A nanobody against an actinomycete methyltransferase DNA-binding domain

The starting design was a nanobody (VHH) modelled against a methylated-DNA-[protein]-cysteine S-methyltransferase DNA binding domain-containing protein from Actinomycetes. None of these binders was made or assayed, and every structure and outcome is a computed prediction.

Target sequence: MSDRIDPELYAEHVLSCVEQVPRGRVTTYGAIAEVVGAHLGGGGPRQVGSIMASYGGPVPWWRVVRADGSLPASHHDEARQAYLEEGTPLRPSGSVDIRKAFWRPPEIG

Starting nanobody: QVQLVESGGGLVQPGGSLRLSCAASGFSFILADSYWVRQAPGKGPEWLSHMNRRTGDTKYTDSVKGRFTISRDNAKNTLYLQMNSLKPDDTAVYYCVAIRTLLGYREYWGQGTQVTVSS

Residues are numbered sequentially along each chain, not by an antibody scheme. The nanobody sat mainly on an acidic helical stretch of the target. From CDR1, I30 and L31 packed on target H13, with L31 also reaching E12. From CDR2, R53 formed a salt bridge with target E19, and R54 packed against the same glutamate. In CDR3, R100 and R106 paired with target E12 and E8 respectively, L102 lay on L15 and S16, and L103 lay on E8, A11, E12 and Y55.

All mutations were in the binder. Each trial was built on, and compared with, the best design so far, called the parent.

Trial 1. When the binder took on S28E, its predicted engagement with the target was enhanced. The CDR1 serine had only grazed target H13 and H39, whereas the glutamate hydrogen-bonded to those histidines and packed on L9 and H39. The longer side chain probably brought a good acceptor within reach of the imidazole rings. S28E was carried forward.

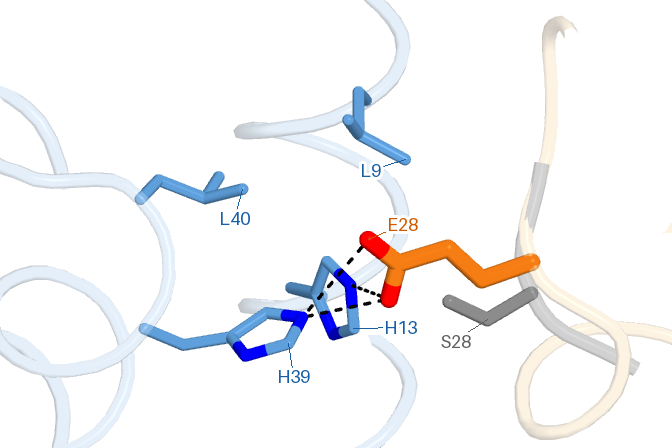
S28E, with the old side chain in gray, the new one in orange, and target residues L9, H13, H39 and L40 in blue. Here and below, any dashes link polar atoms that lie close in one sampled model; the text counts only contacts that most of the models share.

Trial 2. E28G and L31I were examined together, and predicted binding was greatly diminished. In the parent, E28 had hydrogen-bonded to the target histidines and L31 had packed on target E12 and H13; the variant could not be placed reliably. Glycine has no side chain to make those bonds, and isoleucine branches closer to the backbone than leucine, so either CDR1 change could have been responsible. Neither was kept.

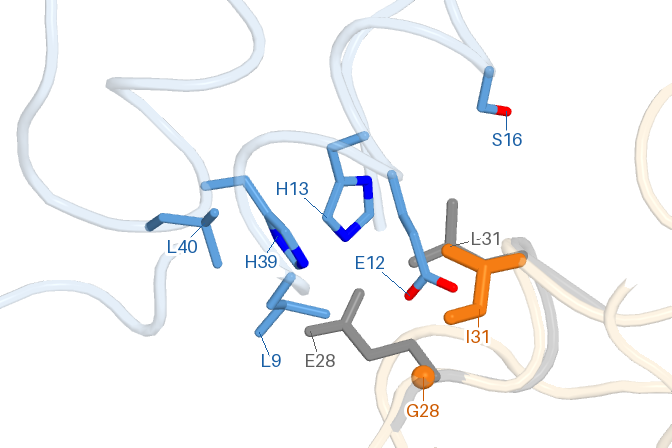
E28G and L31I, laid onto the parent's pose, with target L9, E12, H13, S16, H39 and L40.

Trial 3. R54L yielded a binder predicted to grip the target more firmly than the parent. Arginine and leucine alike packed on target E19 from CDR2, so the contacts did not explain the gain. R54 had made no salt bridge there, and leucine may have supplied similar packing with a less flexible side chain. This variant became the parent.

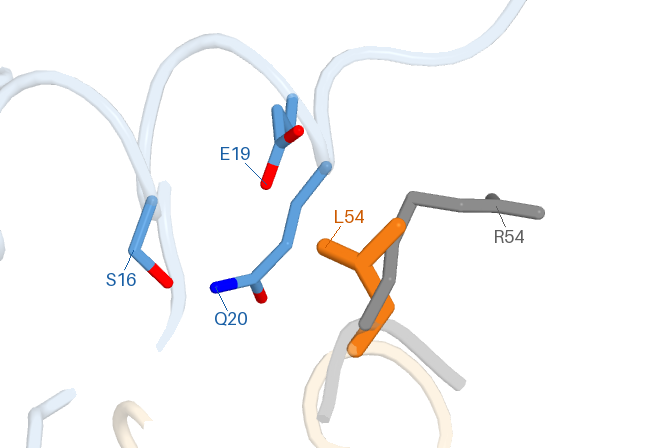
R54L beside target S16, E19 and Q20.

Trial 4. With R53I and R100Q, predicted binding went down sharply. In the parent, R53 in CDR2 had paired with target E19, and R100 in CDR3 had by now bridged E8 as well as E12. The variant had no dependable pose. Losing positive charge opposite an acidic helix was the likely cause, although the two mutations could not be weighed separately. Both were dropped.

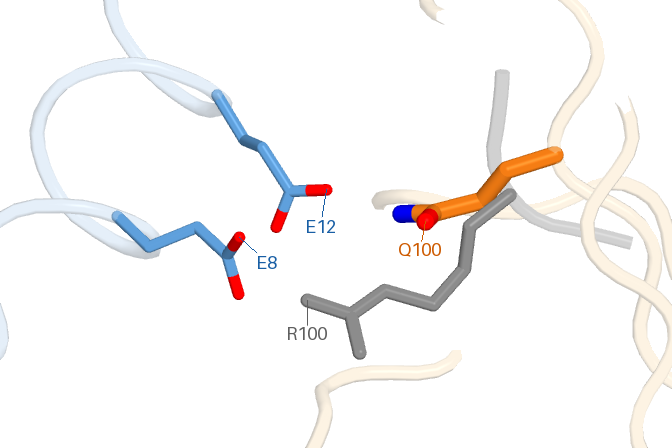
R100Q, laid onto the parent's pose, with target E8 and E12.

Trial 5. The R100F mutant showed much weaker predicted binding and was discarded. The arginine's salt bridges to target E8 and E12 gave way to a phenylalanine that only brushed E12. Nearby, binder L102 lost its packing on E12, while L103 picked up target L15. An aromatic ring cannot balance carboxylates, which suggested that position 100 needed charge more than bulk.

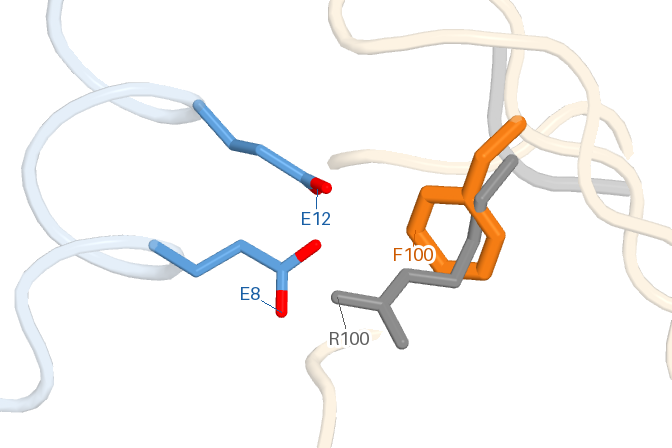
R100F opposite target E8 and E12.

Trial 6. The binder with L102I and Y105R was a stronger predicted hit than the parent. In CDR3, L102 had packed on target E12, L15 and S16, and isoleucine retained E12 and L15. Position 105 made no lasting contact as either tyrosine or arginine. Isoleucine may have fitted the helix better, or the added charge may have helped at a distance, but the contacts did not settle it. Both mutations were kept.

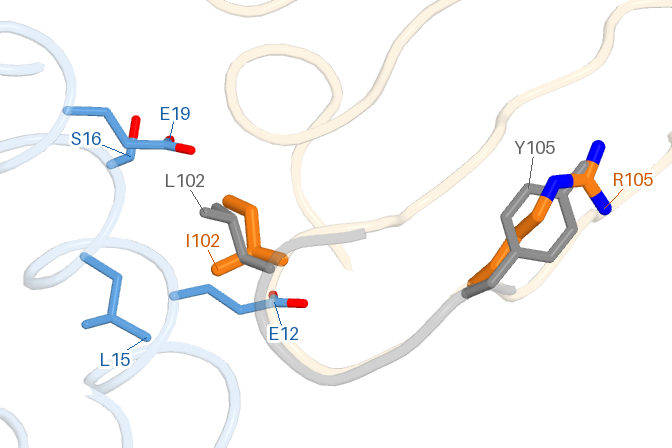
L102I and Y105R, with target E12, L15, S16 and E19.

Trial 7. Once the binder carried R53K, its modelled engagement with the target was severely impaired. Lysine preserved the salt bridge from CDR2 to target E19, but the rest of the interface shifted. Binder E28 lost target L9, R100 lost its bridge to E8, and R106 lost its bridge to E12, while I102 gained packing on E19 and L103 on L15. Arginine's reach and broad guanidinium group may have held the nanobody in a register that lysine could not. R53 stayed.

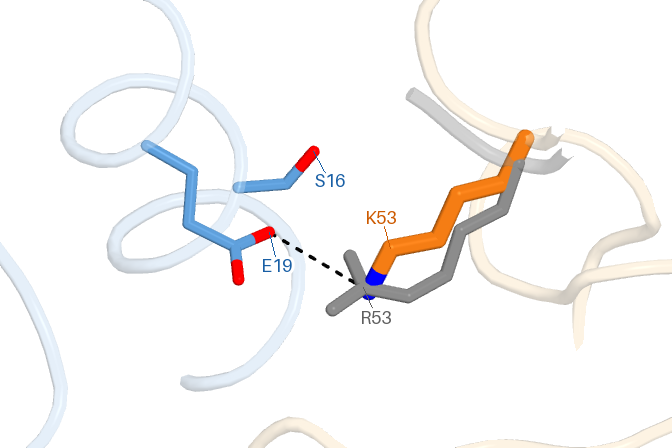
R53K near target S16 and E19.

Trial 8. S34M was examined next, and it cut predicted binding heavily. The CDR1 serine had made no persistent contact with the target, yet the methionine variant had no well-defined pose. The effect was presumably indirect, perhaps because the larger side chain disturbed the loops in this parent. The mutation was not adopted here.

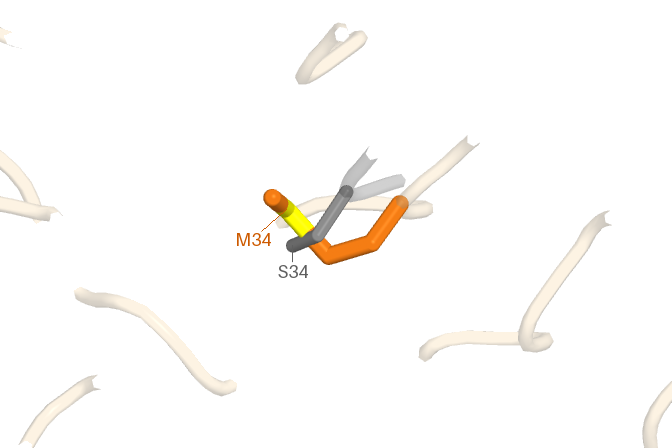
S34M, with no target residue close enough to be drawn.

Trial 9. N52D gave a binder expected to hold the target about as firmly as the parent. Neither asparagine nor aspartate at this CDR2 position stayed in contact with the target, which probably explained why the extra negative charge was tolerated. The parent was unchanged.

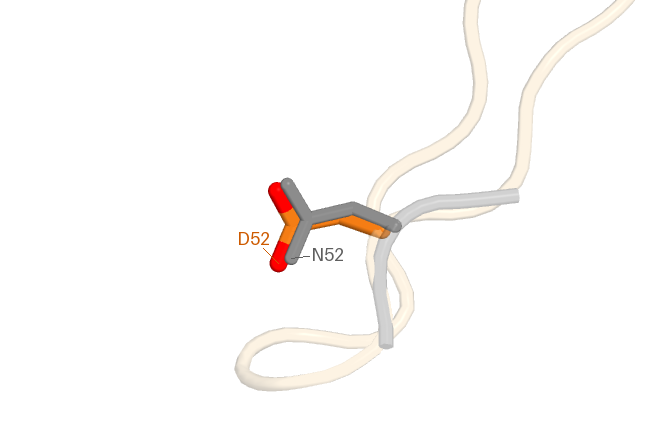
N52D, with no target residue near enough to be shown.

Trial 10. With R106H, predicted binding went down. The CDR3 arginine had formed salt bridges with target E8 and E12, whereas histidine made no steady contact. Being shorter and mostly neutral, it probably could neither reach nor balance those glutamates. R106 was retained.

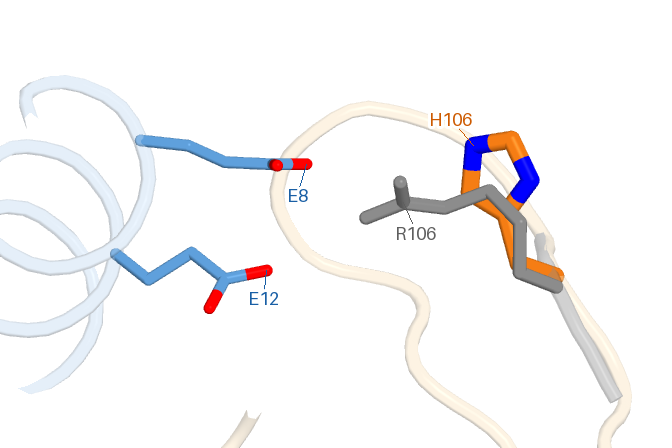
R106H with target E8 and E12.

Trial 11. In the mutant combining R100W, I102H and L103Y, predicted binding was greatly diminished. The parent's CDR3 had used R100 to bridge target E8 and E12, I102 to pack on E12 and L15, and L103 to pack on E8, E12 and Y55. With rings at all three positions, no reliable complex emerged. The loss of R100 might have been enough, given trial 5, so little could be concluded about the other two changes. None was kept.

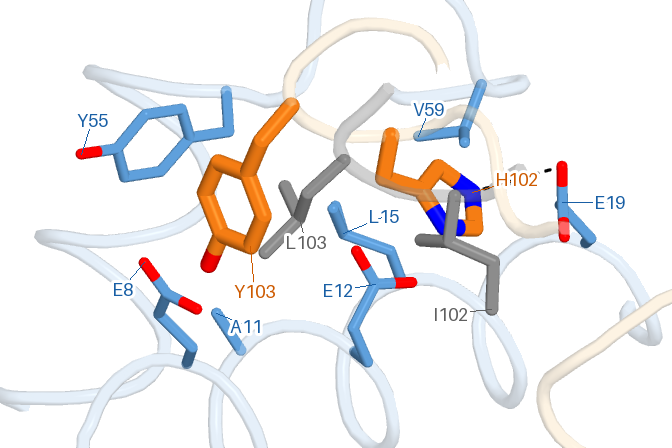
L103Y and I102H, with target E8, A11, E12, L15, E19, Y55 and V59.

Trial 12. The binder with I30S and S34M was a far weaker predicted hit than the parent and was set aside. In CDR1, I30 had only lightly touched target H13 and G109, and S34 had made no stable contact; the variant could not be positioned with confidence. S34M alone had done the same to this parent, so the effect of I30S remained unknown.

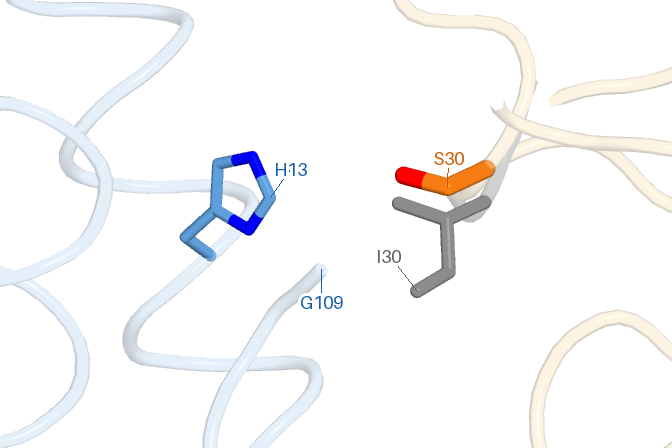
I30S near target H13 and G109.

Trial 13. When the binder took on L54F, L103T and R106T, its predicted engagement was badly impaired. L54 in CDR2 had packed on target E19, while in CDR3 L103 had covered E8, E12 and Y55, and R106 had bridged E8 and E12. The variant had no trustworthy pose. The threonines removed hydrophobic surface and charge, and phenylalanine added bulk, so there were several plausible causes. All three mutations were rejected.

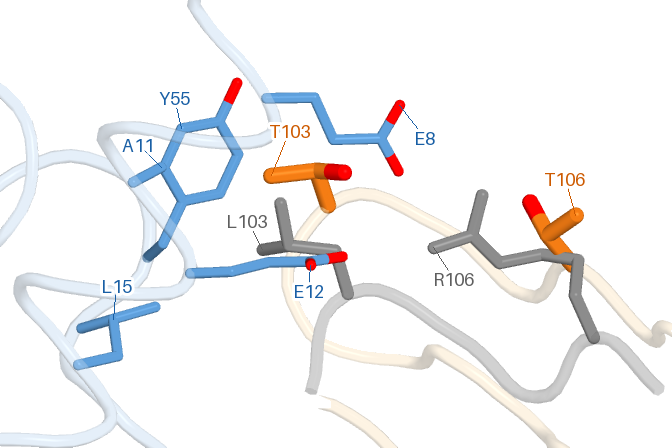
L103T and R106T, with target E8, A11, E12, L15 and Y55.

Trial 14. E28T was examined on its own, and computed binding fell steeply. The CDR1 glutamate had hydrogen-bonded to target H13 and H39 and packed on L9 and H39; with threonine, the pose became uncertain. Like the original serine, threonine offers only a short-reaching hydroxyl, which suggested that the site favored glutamate's length, its charge or both. E28 remained.

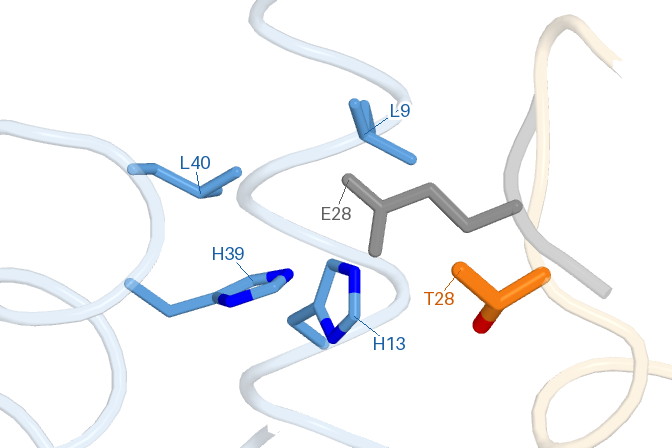
E28T with target L9, H13, H39 and L40.

Trial 15. F29L, S34M and N52D together yielded a binder predicted to grip more firmly than the parent. None of these CDR1 and CDR2 positions made steady target contact before or after, but binder E28 and I30 gained packing on target H13, suggesting that CDR1 had settled differently. On the same parent, S34M alone had been very damaging and N52D alone neutral. A smaller residue at 29 may have made room for the methionine, but F29L was never tried alone, so the credit belonged to the combination. All three were carried forward.

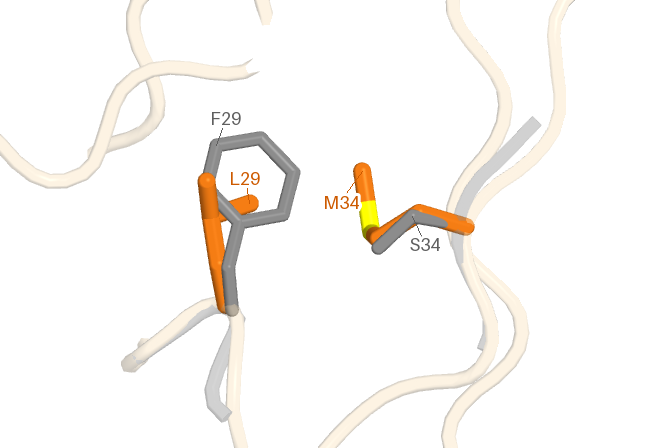
F29L and S34M, with no target residue close enough to be drawn.

Trial 16. With L31F, predicted binding dropped a long way. The CDR1 leucine had packed on target E12 and H13, and the phenylalanine variant found no convincing pose. The rigid, larger ring probably did not fit where leucine had lain against the helix. L31 was kept.

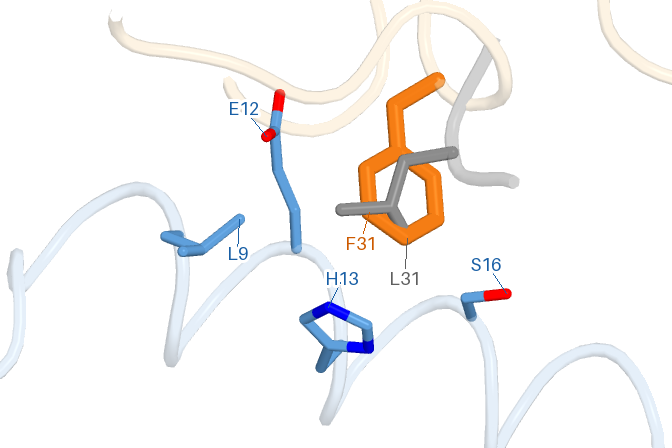
L31F with target L9, E12, H13 and S16.

Trial 17. The I102V mutant showed diminished predicted binding and was not retained. Valine packed from CDR3 on target E12 and L15, just as isoleucine had, so the contacts alone did not account for the loss. One carbon smaller than isoleucine or leucine, it may have filled the space less completely.

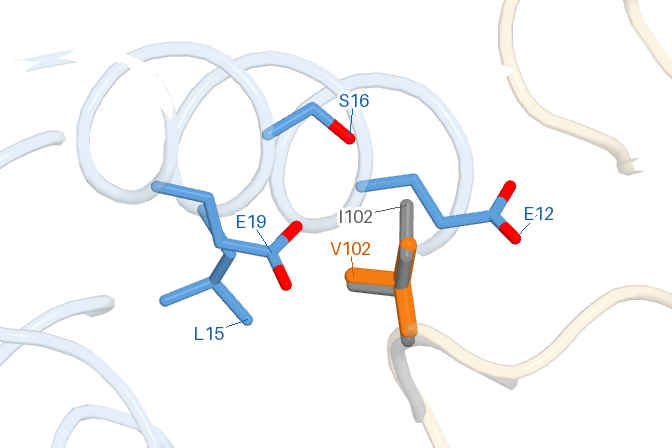
I102V with target E12, L15, S16 and E19.

The best design overall came from trial 15 and carried S28E, F29L, S34M, N52D, R54L, L102I and Y105R. It was predicted to bind far better than the starting nanobody, with a confidently modelled interface.

Final nanobody: QVQLVESGGGLVQPGGSLRLSCAASGFELILADMYWVRQAPGKGPEWLSHMDRLTGDTKYTDSVKGRFTISRDNAKNTLYLQMNSLKPDDTAVYYCVAIRTILGRREYWGQGTQVTVSS

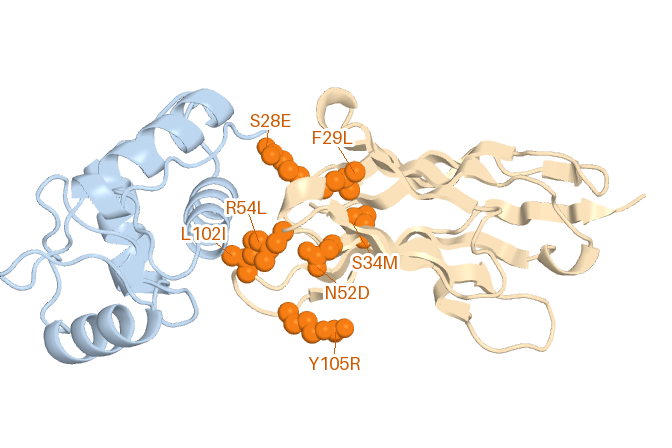
The whole final complex, with the target in pale blue, the binder in pale orange, and side chains that differ from the start as orange spheres.

For this target, the predictions favored arginines facing the helix's glutamates: binder R100 and R106 against target E8 and E12, and binder R53 against E19. At the target's H13 and H39, they favored a glutamate at binder position 28, long enough to hydrogen-bond to the histidines and pack on L9. Medium-sized aliphatic side chains completed the modelled interface, with binder I30 on target H13, L31 on E12 and H13, L54 on E19, I102 on E12 and L15, and L103 on E8, E12 and Y55. Of these, I30 and L103 were never changed alone, so their requirements were less certain.

The predictions argued against a short side chain at binder position 28, phenylalanine at 31 or 100, lysine at 53, valine at 102 and histidine at 106. Even conservative swaps could weaken predicted binding, and residues that did not contact the target still mattered: M34 was favored only in the company of L29 and D52.